Tuning a minibinder against an immunoglobulin I-set domain

The target, an immunoglobulin I-set domain protein from Metastrongylidae, poses a mixed chemical problem. Its strands expose aromatic and aliphatic side chains right beside polar groups, and an acidic stretch runs alongside them. A binder has to cover the greasy parts without stranding hydrogen-bonding groups or charges away from water.

Target sequence: MDLVVITSPSIQPEKLNITAELRKTVVLPCDAIGIPEPVISWVKAPSNRIEPNEKYQFIGTSLAVRNVLPTDTGFYHCIAKSEAGQAIGYRHLLVDSEFEDADPSYIYTTR

Starting binder, 68 residues: SLEREYSDFFLEKMIEQLVQRFRVLLRIGRRRGKSAEAVRERYLRKVAFGGYSEEFIERVRRRLEEVQ

Co-folded model of the target and the binder:
């Protein structure tokens, strides 16, 4: 008896808050699992599809945002799709632009 | 309509995530002697650079005021 295993895409963590230092490059991770292997795409909310260019680079399934500026703050959605369904990962990028508050108050939210 | 309901669900997820980050920032700010108002308004100023509507930002502000 042959079993066909198909599992809906899953992204972990579903939500992730990321703080980036001004003018640095930051990487927004998107680790998706599923059978068959999901295809990843990125959207800057509410609806701006992200394509590779001088600002954005795909590194595997992750999104690198280069030379971050305050206007890069926002929600970036990682969308994992396969024939078994889809999942959305929610990534919020906050760009810290104030040098006088450069205390290690940068927050990388886990899980 | 279903599109409106989906939008509301999506919006709530975004607000919950913003609130989650604020709780962490508030804890840190209080250890450093900052008022809740100072932490909140500095945070919202940074969030606003993301290009959200004034209505959305005000909605977030109201939710953050409840965290105190």

Every structure and binding effect described here is inferred by computation, and none has been observed experimentally. Each mutant is made from, and compared with, the best design so far, called the baseline.

1. R42K + G50T brings a large predicted loss, with no reliable bound structure. In the binder's second helix, Arg42 forms salt bridges to target Glu98 and Asp101, while Gly50 grazes target Thr73. Lysine keeps the charge but has less reach, and threonine adds bulk where there may be no room. Either could be responsible, and the starting design remains the baseline.

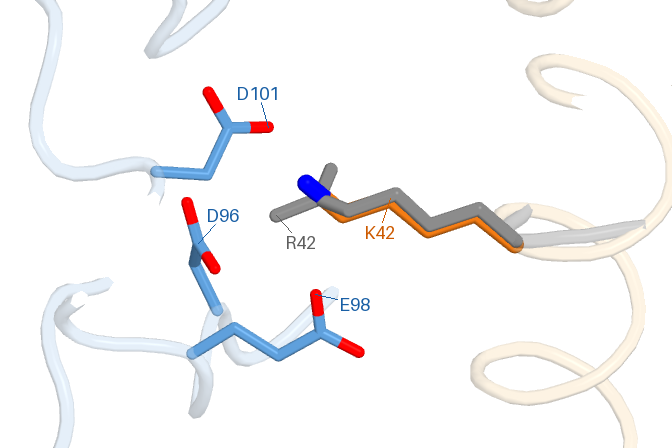
R42K laid onto the earlier pose near Asp96, Glu98 and Asp101, with the old side chain gray, the new one orange and target residues blue. These views use one predicted model apiece and draw its polar contacts as dashes; the description keeps to bonds found in a majority of the models.

2. With E16Q + Y52F, computed binding goes down sharply and the placement becomes uncertain. Binder Glu16, in the first helix, only brushes target Lys15. Tyr52, in a binder loop, rests on target Phe75 and hydrogen-bonds to its backbone. Phenylalanine lacks the hydroxyl for that bond, a plausible cause that the paired edit leaves unproven.

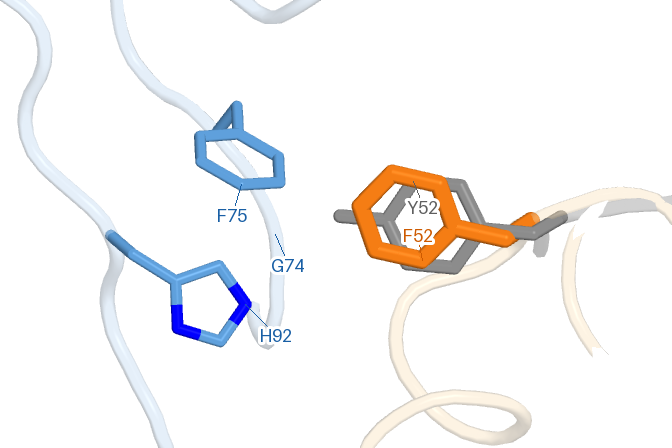
Y52F laid onto the earlier pose, with target Gly74, Phe75 and His92.

3. R21I gives a large predicted loss and no trustworthy pose. From the binder's first helix, Arg21 lies against target Asn17 and Leu94 and hydrogen-bonds to Thr19, His92 and the backbone of Ile18 and His92. Isoleucine offers only a branched hydrocarbon, which probably leaves this polar patch unsatisfied.

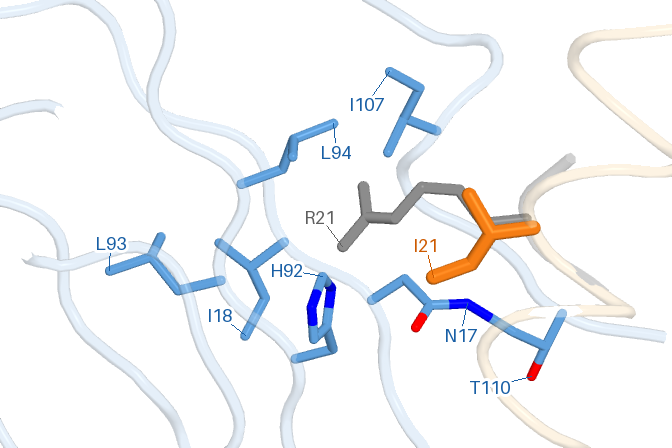
R21I, with target Asn17, Ile18, His92 and Leu94.

4. L25I + Y43N sends computed binding far down, and the complex cannot be modelled with confidence. Binder Leu25 has no persistent target contact, but Tyr43 in the second helix covers target Leu94. A small amide would cover that leucine poorly, although branching at position 25 could also disturb the first helix.

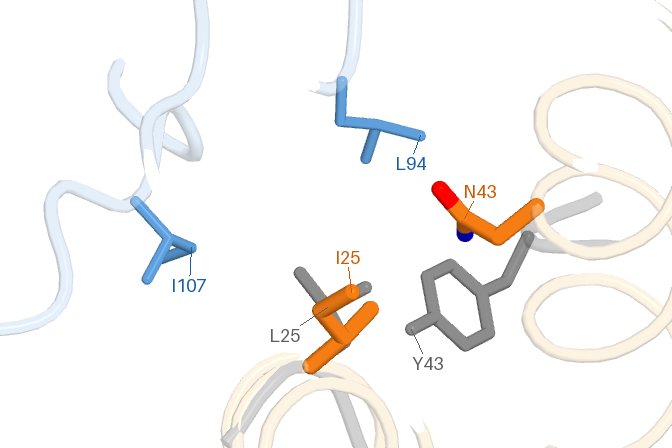
L25I + Y43N laid onto the earlier pose, with target Leu94 and Ile107.

5. For L18Y the predicted loss is large, and no dependable pose emerges. Leu18, in the binder's first helix, nestles against target Phe75 and His92. Tyrosine is longer, more rigid and polar at its tip, so it probably fits this spot badly.

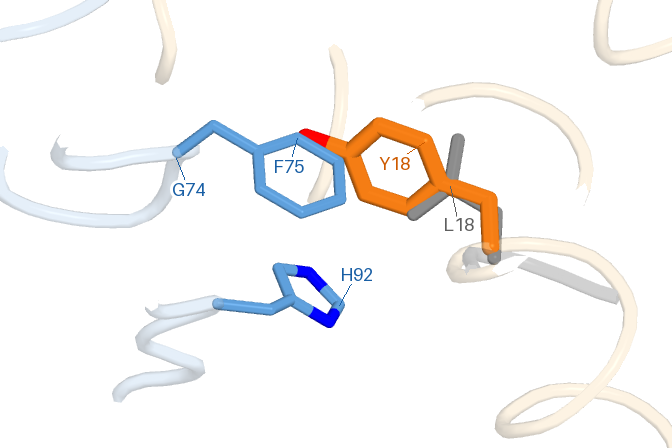
L18Y, with target Gly74, Phe75 and His92.

6. E16K + F49V lowers computed binding greatly and leaves the docking unclear. The first edit puts a positive charge near target Lys15. The second shrinks the ring with which the binder's second helix meets target Pro70. Repulsion and lost packing are both reasonable explanations, and this mutant cannot separate them.

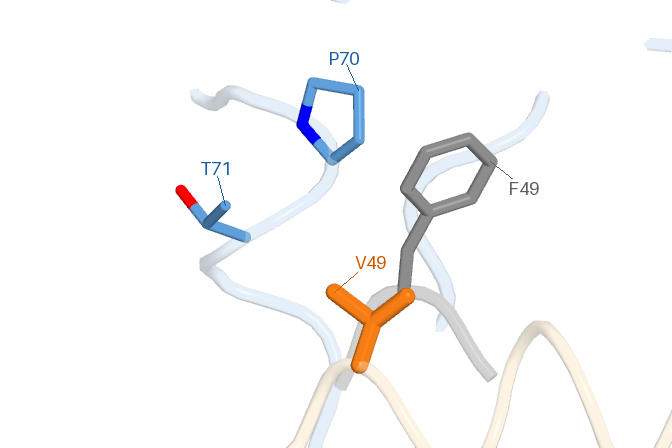
F49V, with target Pro70 and Thr71.

7. R32A + V47A produces a large predicted loss, without a credible bound arrangement. Binder Arg32, in the first helix, pairs with target Asp103, and Val47, in the second, lightly touches target Thr73 and Leu94. The alanines remove a charge and some hydrophobic bulk that may support the binder's own fold.

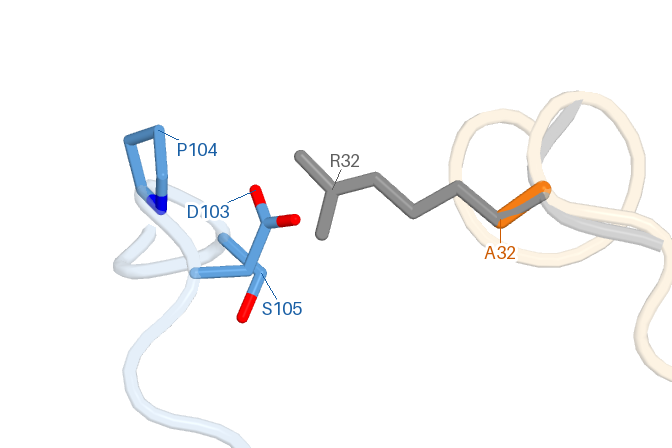
R32A laid onto the earlier pose, with target Asp103, Pro104 and Ser105.

8. Computed binding goes down steeply for R42M + Y43F, whose pose is also unresolved. Methionine cannot make binder Arg42's salt bridges to target Glu98 and Asp101, whereas phenylalanine keeps a ring that could cover target Leu94. The lost charge is the more obvious suspect, but mutant 1 keeps that charge and also fares poorly, and neither isolates position 42.

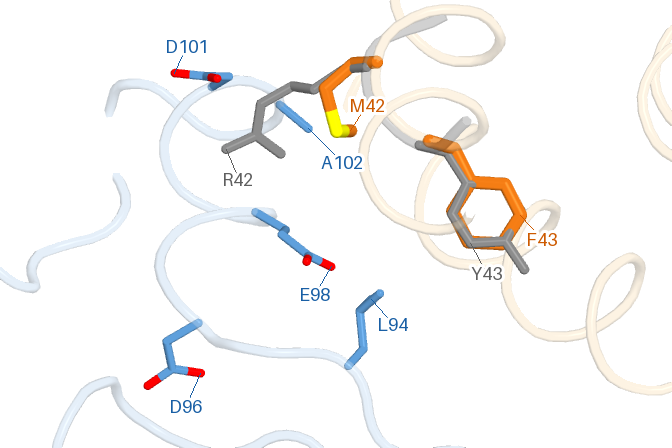
R42M + Y43F, with target Leu94, Asp96, Glu98 and Asp101.

9. R21Q yields a predicted gain and becomes the baseline. Binder Gln21 still lies against target Asn17 and Leu94 and hydrogen-bonds to His92, but gives up arginine's bonds to Thr19 and the backbone. Elsewhere, binder Glu5 and Tyr6 gain hydrogen bonds to target Ser47 and His77, and binder Lys13 leaves both the like-charged target Lys15 and Tyr90. Together with R21I, this suggests that the position needs a polar tip, and that a compact, neutral one lets the helix settle better.

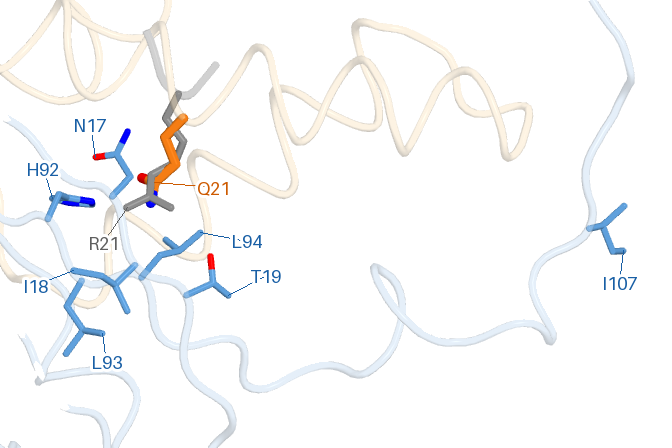
R21Q, with target Asn17, Thr19, His92 and Leu94.

10. With L2F + K46L, computed binding goes up, and both edits are carried forward. In the binder's second helix, Leu46 gives up lysine's salt bridge to target Asp96 but packs against Leu94, Asp96 and Glu98. Near the binder's N-terminus, Phe2 touches target Ala45 and Pro46 more lightly than leucine does. Binder Val24 reaches target Tyr108, and binder Arg32 and Lys34 pair with target Asp101 and Glu100, while Glu5's new hydrogen bond disappears. Broader packing at position 46 may explain the result, though neither edit is tested alone.

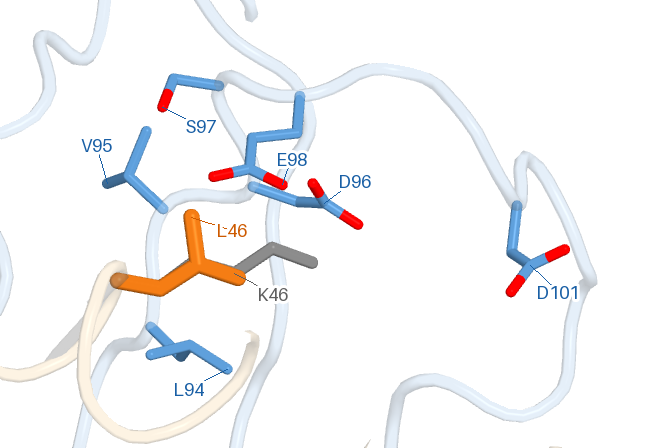
K46L, with target Leu94, Asp96 and Glu98.

11. L18D + Q21F causes a large predicted loss, with no convincing pose. Aspartate places a charge where binder Leu18 meets target Phe75 and His92, and phenylalanine removes Gln21's hydrogen bond to that same histidine. Both edits appear to reverse the chemistry their positions favor.

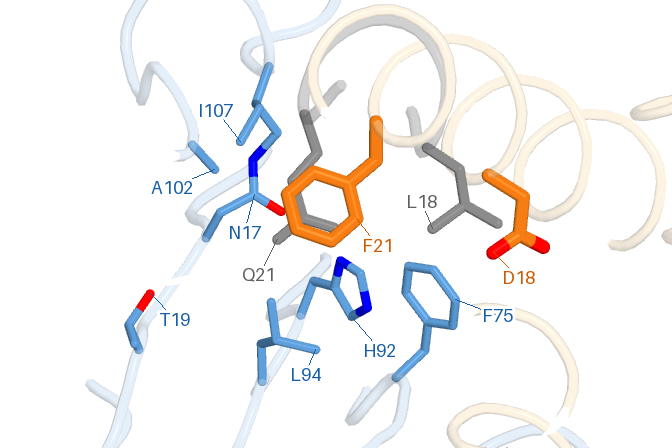
L18D + Q21F, with target Asn17, Phe75, His92 and Leu94.

12. I28L + G50N takes computed binding far down and leaves the binder's position in doubt. Binder Ile28, in the first helix, only skims target Ser105, as Gly50 does Thr73. Such light contacts explain little. As in mutant 1, a side chain at position 50 may cause crowding, but again a second edit clouds the reading.

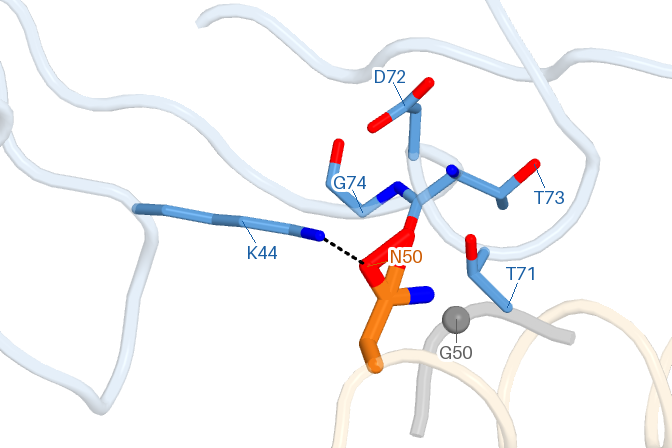
G50N, with target Thr71, Asp72, Thr73 and Gly74.

13. F49Y leaves computed binding about level, so the baseline keeps phenylalanine. Binder Tyr49 retains the contact with target Pro70 and extends it to Thr71. Binder Arg42 gains a hydrogen bond to the backbone of target Glu98, while binder Arg32 loses its salt bridge to Asp101. Either ring seems to serve.

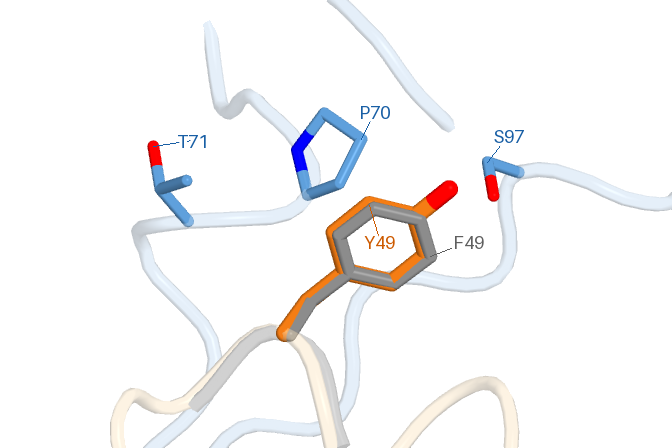
F49Y, with target Pro70, Thr71 and Ser97.

14. V47I makes no clear difference to predicted binding and is not kept. Binder Ile47 adds a faint touch on target His92 to those on Thr73 and Leu94. Binder Lys34 and Arg42 lose salt bridges to target Glu100, and binder Leu46 slips off Glu98. The extra carbon appears tolerated without buying firm packing.

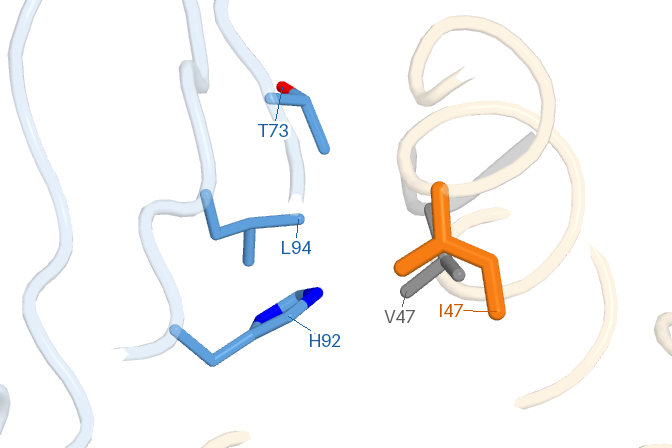
V47I, with target Thr73, His92 and Leu94.

15. After E5D + I28T, computed binding is essentially unchanged, and so is the baseline. Binder Asp5 rests on target Pro46 as glutamate does, and Thr28 drops the marginal contact with target Ser105. Packing of binder Gln17 on target Asn17 and of binder Val24 on target Tyr108 also lapses. Neither edited position seems demanding in this background.

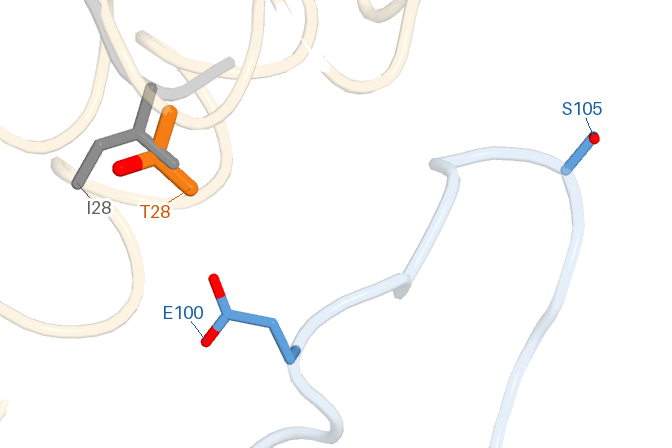
I28T, with target Glu100 and Ser105.

16. F10Q + E16D delivers a predicted gain, and the pair joins the baseline. In the binder's first helix, Phe10 by now hardly reaches target Tyr90, whereas Gln10 hydrogen-bonds to it. Position 16 has no lasting target contact before or after. Binder Phe2, Tyr6 and Lys13 gain packing on target Pro46, His77 and Lys15, respectively, even as salt bridges to Glu100 and Asp101 are lost. Trading an underused ring for a hydrogen bond is a likely benefit, though Asp16 may contribute indirectly.

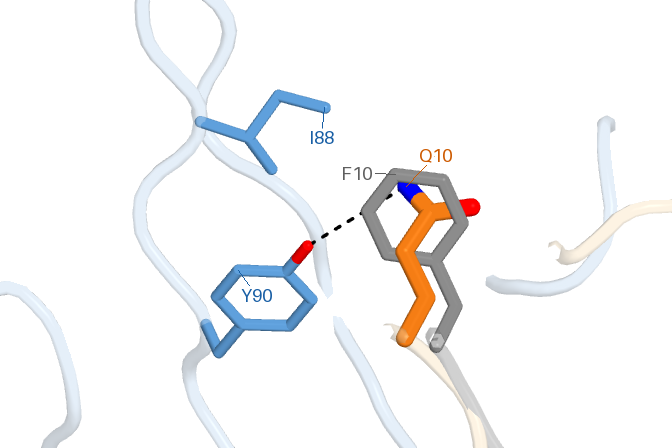
F10Q, with target Ile88 and Tyr90.

17. F2M + Y52W results in a large predicted loss and an unsettled pose. Binder Phe2 sits on target Pro46, while Tyr52 lies on target Phe75 and now hydrogen-bonds to His92. Tryptophan is bulkier and lacks the hydroxyl. This echoes mutant 2, although losing the ring at position 2 may also matter.

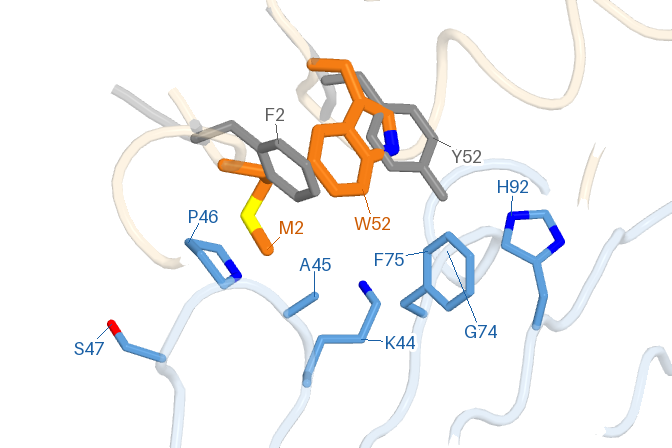
F2M + Y52W laid onto the earlier pose, with target Pro46, Phe75 and His92.

18. Computed binding goes down with F2V + R32H, and the baseline stands. Binder Val2 still meets target Pro46, and His32 loses arginine's fleeting contact with target Glu100. Binder Leu46 regains target Glu98, but binder Tyr6 and Gln10 lose hydrogen bonds to the Pro46 backbone and Tyr90, and binder Lys13 leaves Lys15. The smaller valine may hold the binder's N-terminal end less firmly, though its effect is not isolated.

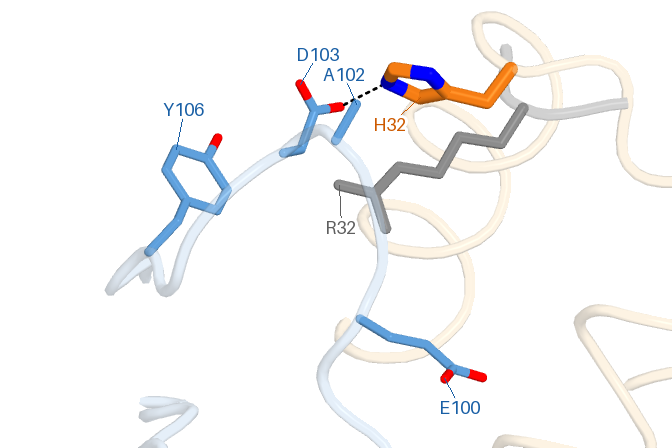
R32H, with target Glu100, Asp103 and Tyr106.

19. I28V + L46F gives a large predicted loss and is set aside. Binder Ile28 packs against target Asp103 and Tyr106 in the current baseline, and valine keeps neither contact. Binder Phe46 adds target Pro70 to Leu94 and Asp96, yet binder Gln10 loses its hydrogen bond to Tyr90. The bigger ring may displace the binder, or the shorter valine may loosen its hold.

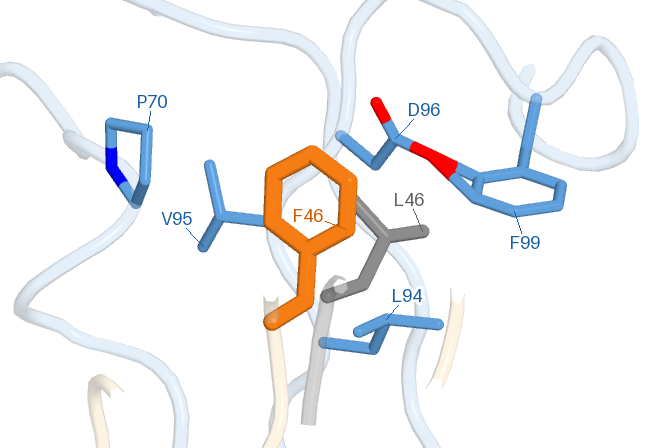
L46F, with target Pro70, Leu94 and Asp96.

The best design is mutant 16, carrying L2F + F10Q + E16D + R21Q + K46L. Its predicted binding is far above that of the start, and its interface is modelled with confidence.

Final binder: SFEREYSDFQLEKMIDQLVQQFRVLLRIGRRRGKSAEAVRERYLRLVAFGGYSEEFIERVRRRLEEVQ

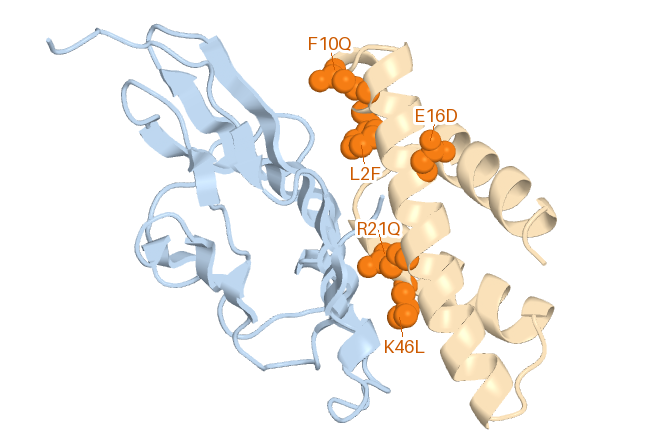
The final complex, with the target pale blue, the binder pale orange and side chains that differ from the start as orange spheres.

The predictions favor a binder that covers target Phe75, His92 and Leu94 with well-fitted hydrophobic side chains: Met14, Leu18, Tyr43 and Leu46. Beside these, they favor neutral hydrogen-bonding groups, with binder Gln21 and Tyr52 engaging target His92, Gln10 engaging Tyr90, and Gln17 engaging Asn17 and the neighboring backbone. At the edges, binder Phe2 and Tyr6 lie on target Pro46, phenylalanine or tyrosine at binder position 49 meets Pro70, and binder Ile28 reaches Tyr106. Binder Arg31 and Arg42 complement the acidic stretch, although salt bridges to target Glu100 and Asp101 appear dispensable.

The clearest things to avoid, according to the predictions, are isoleucine in place of a polar side chain at binder position 21 and tyrosine at position 18. Paired edits suggest, less firmly, avoiding a charge at 18, an aromatic ring at 21 or 46, any side chain at 50, and replacement of Arg42, Tyr43 or Tyr52.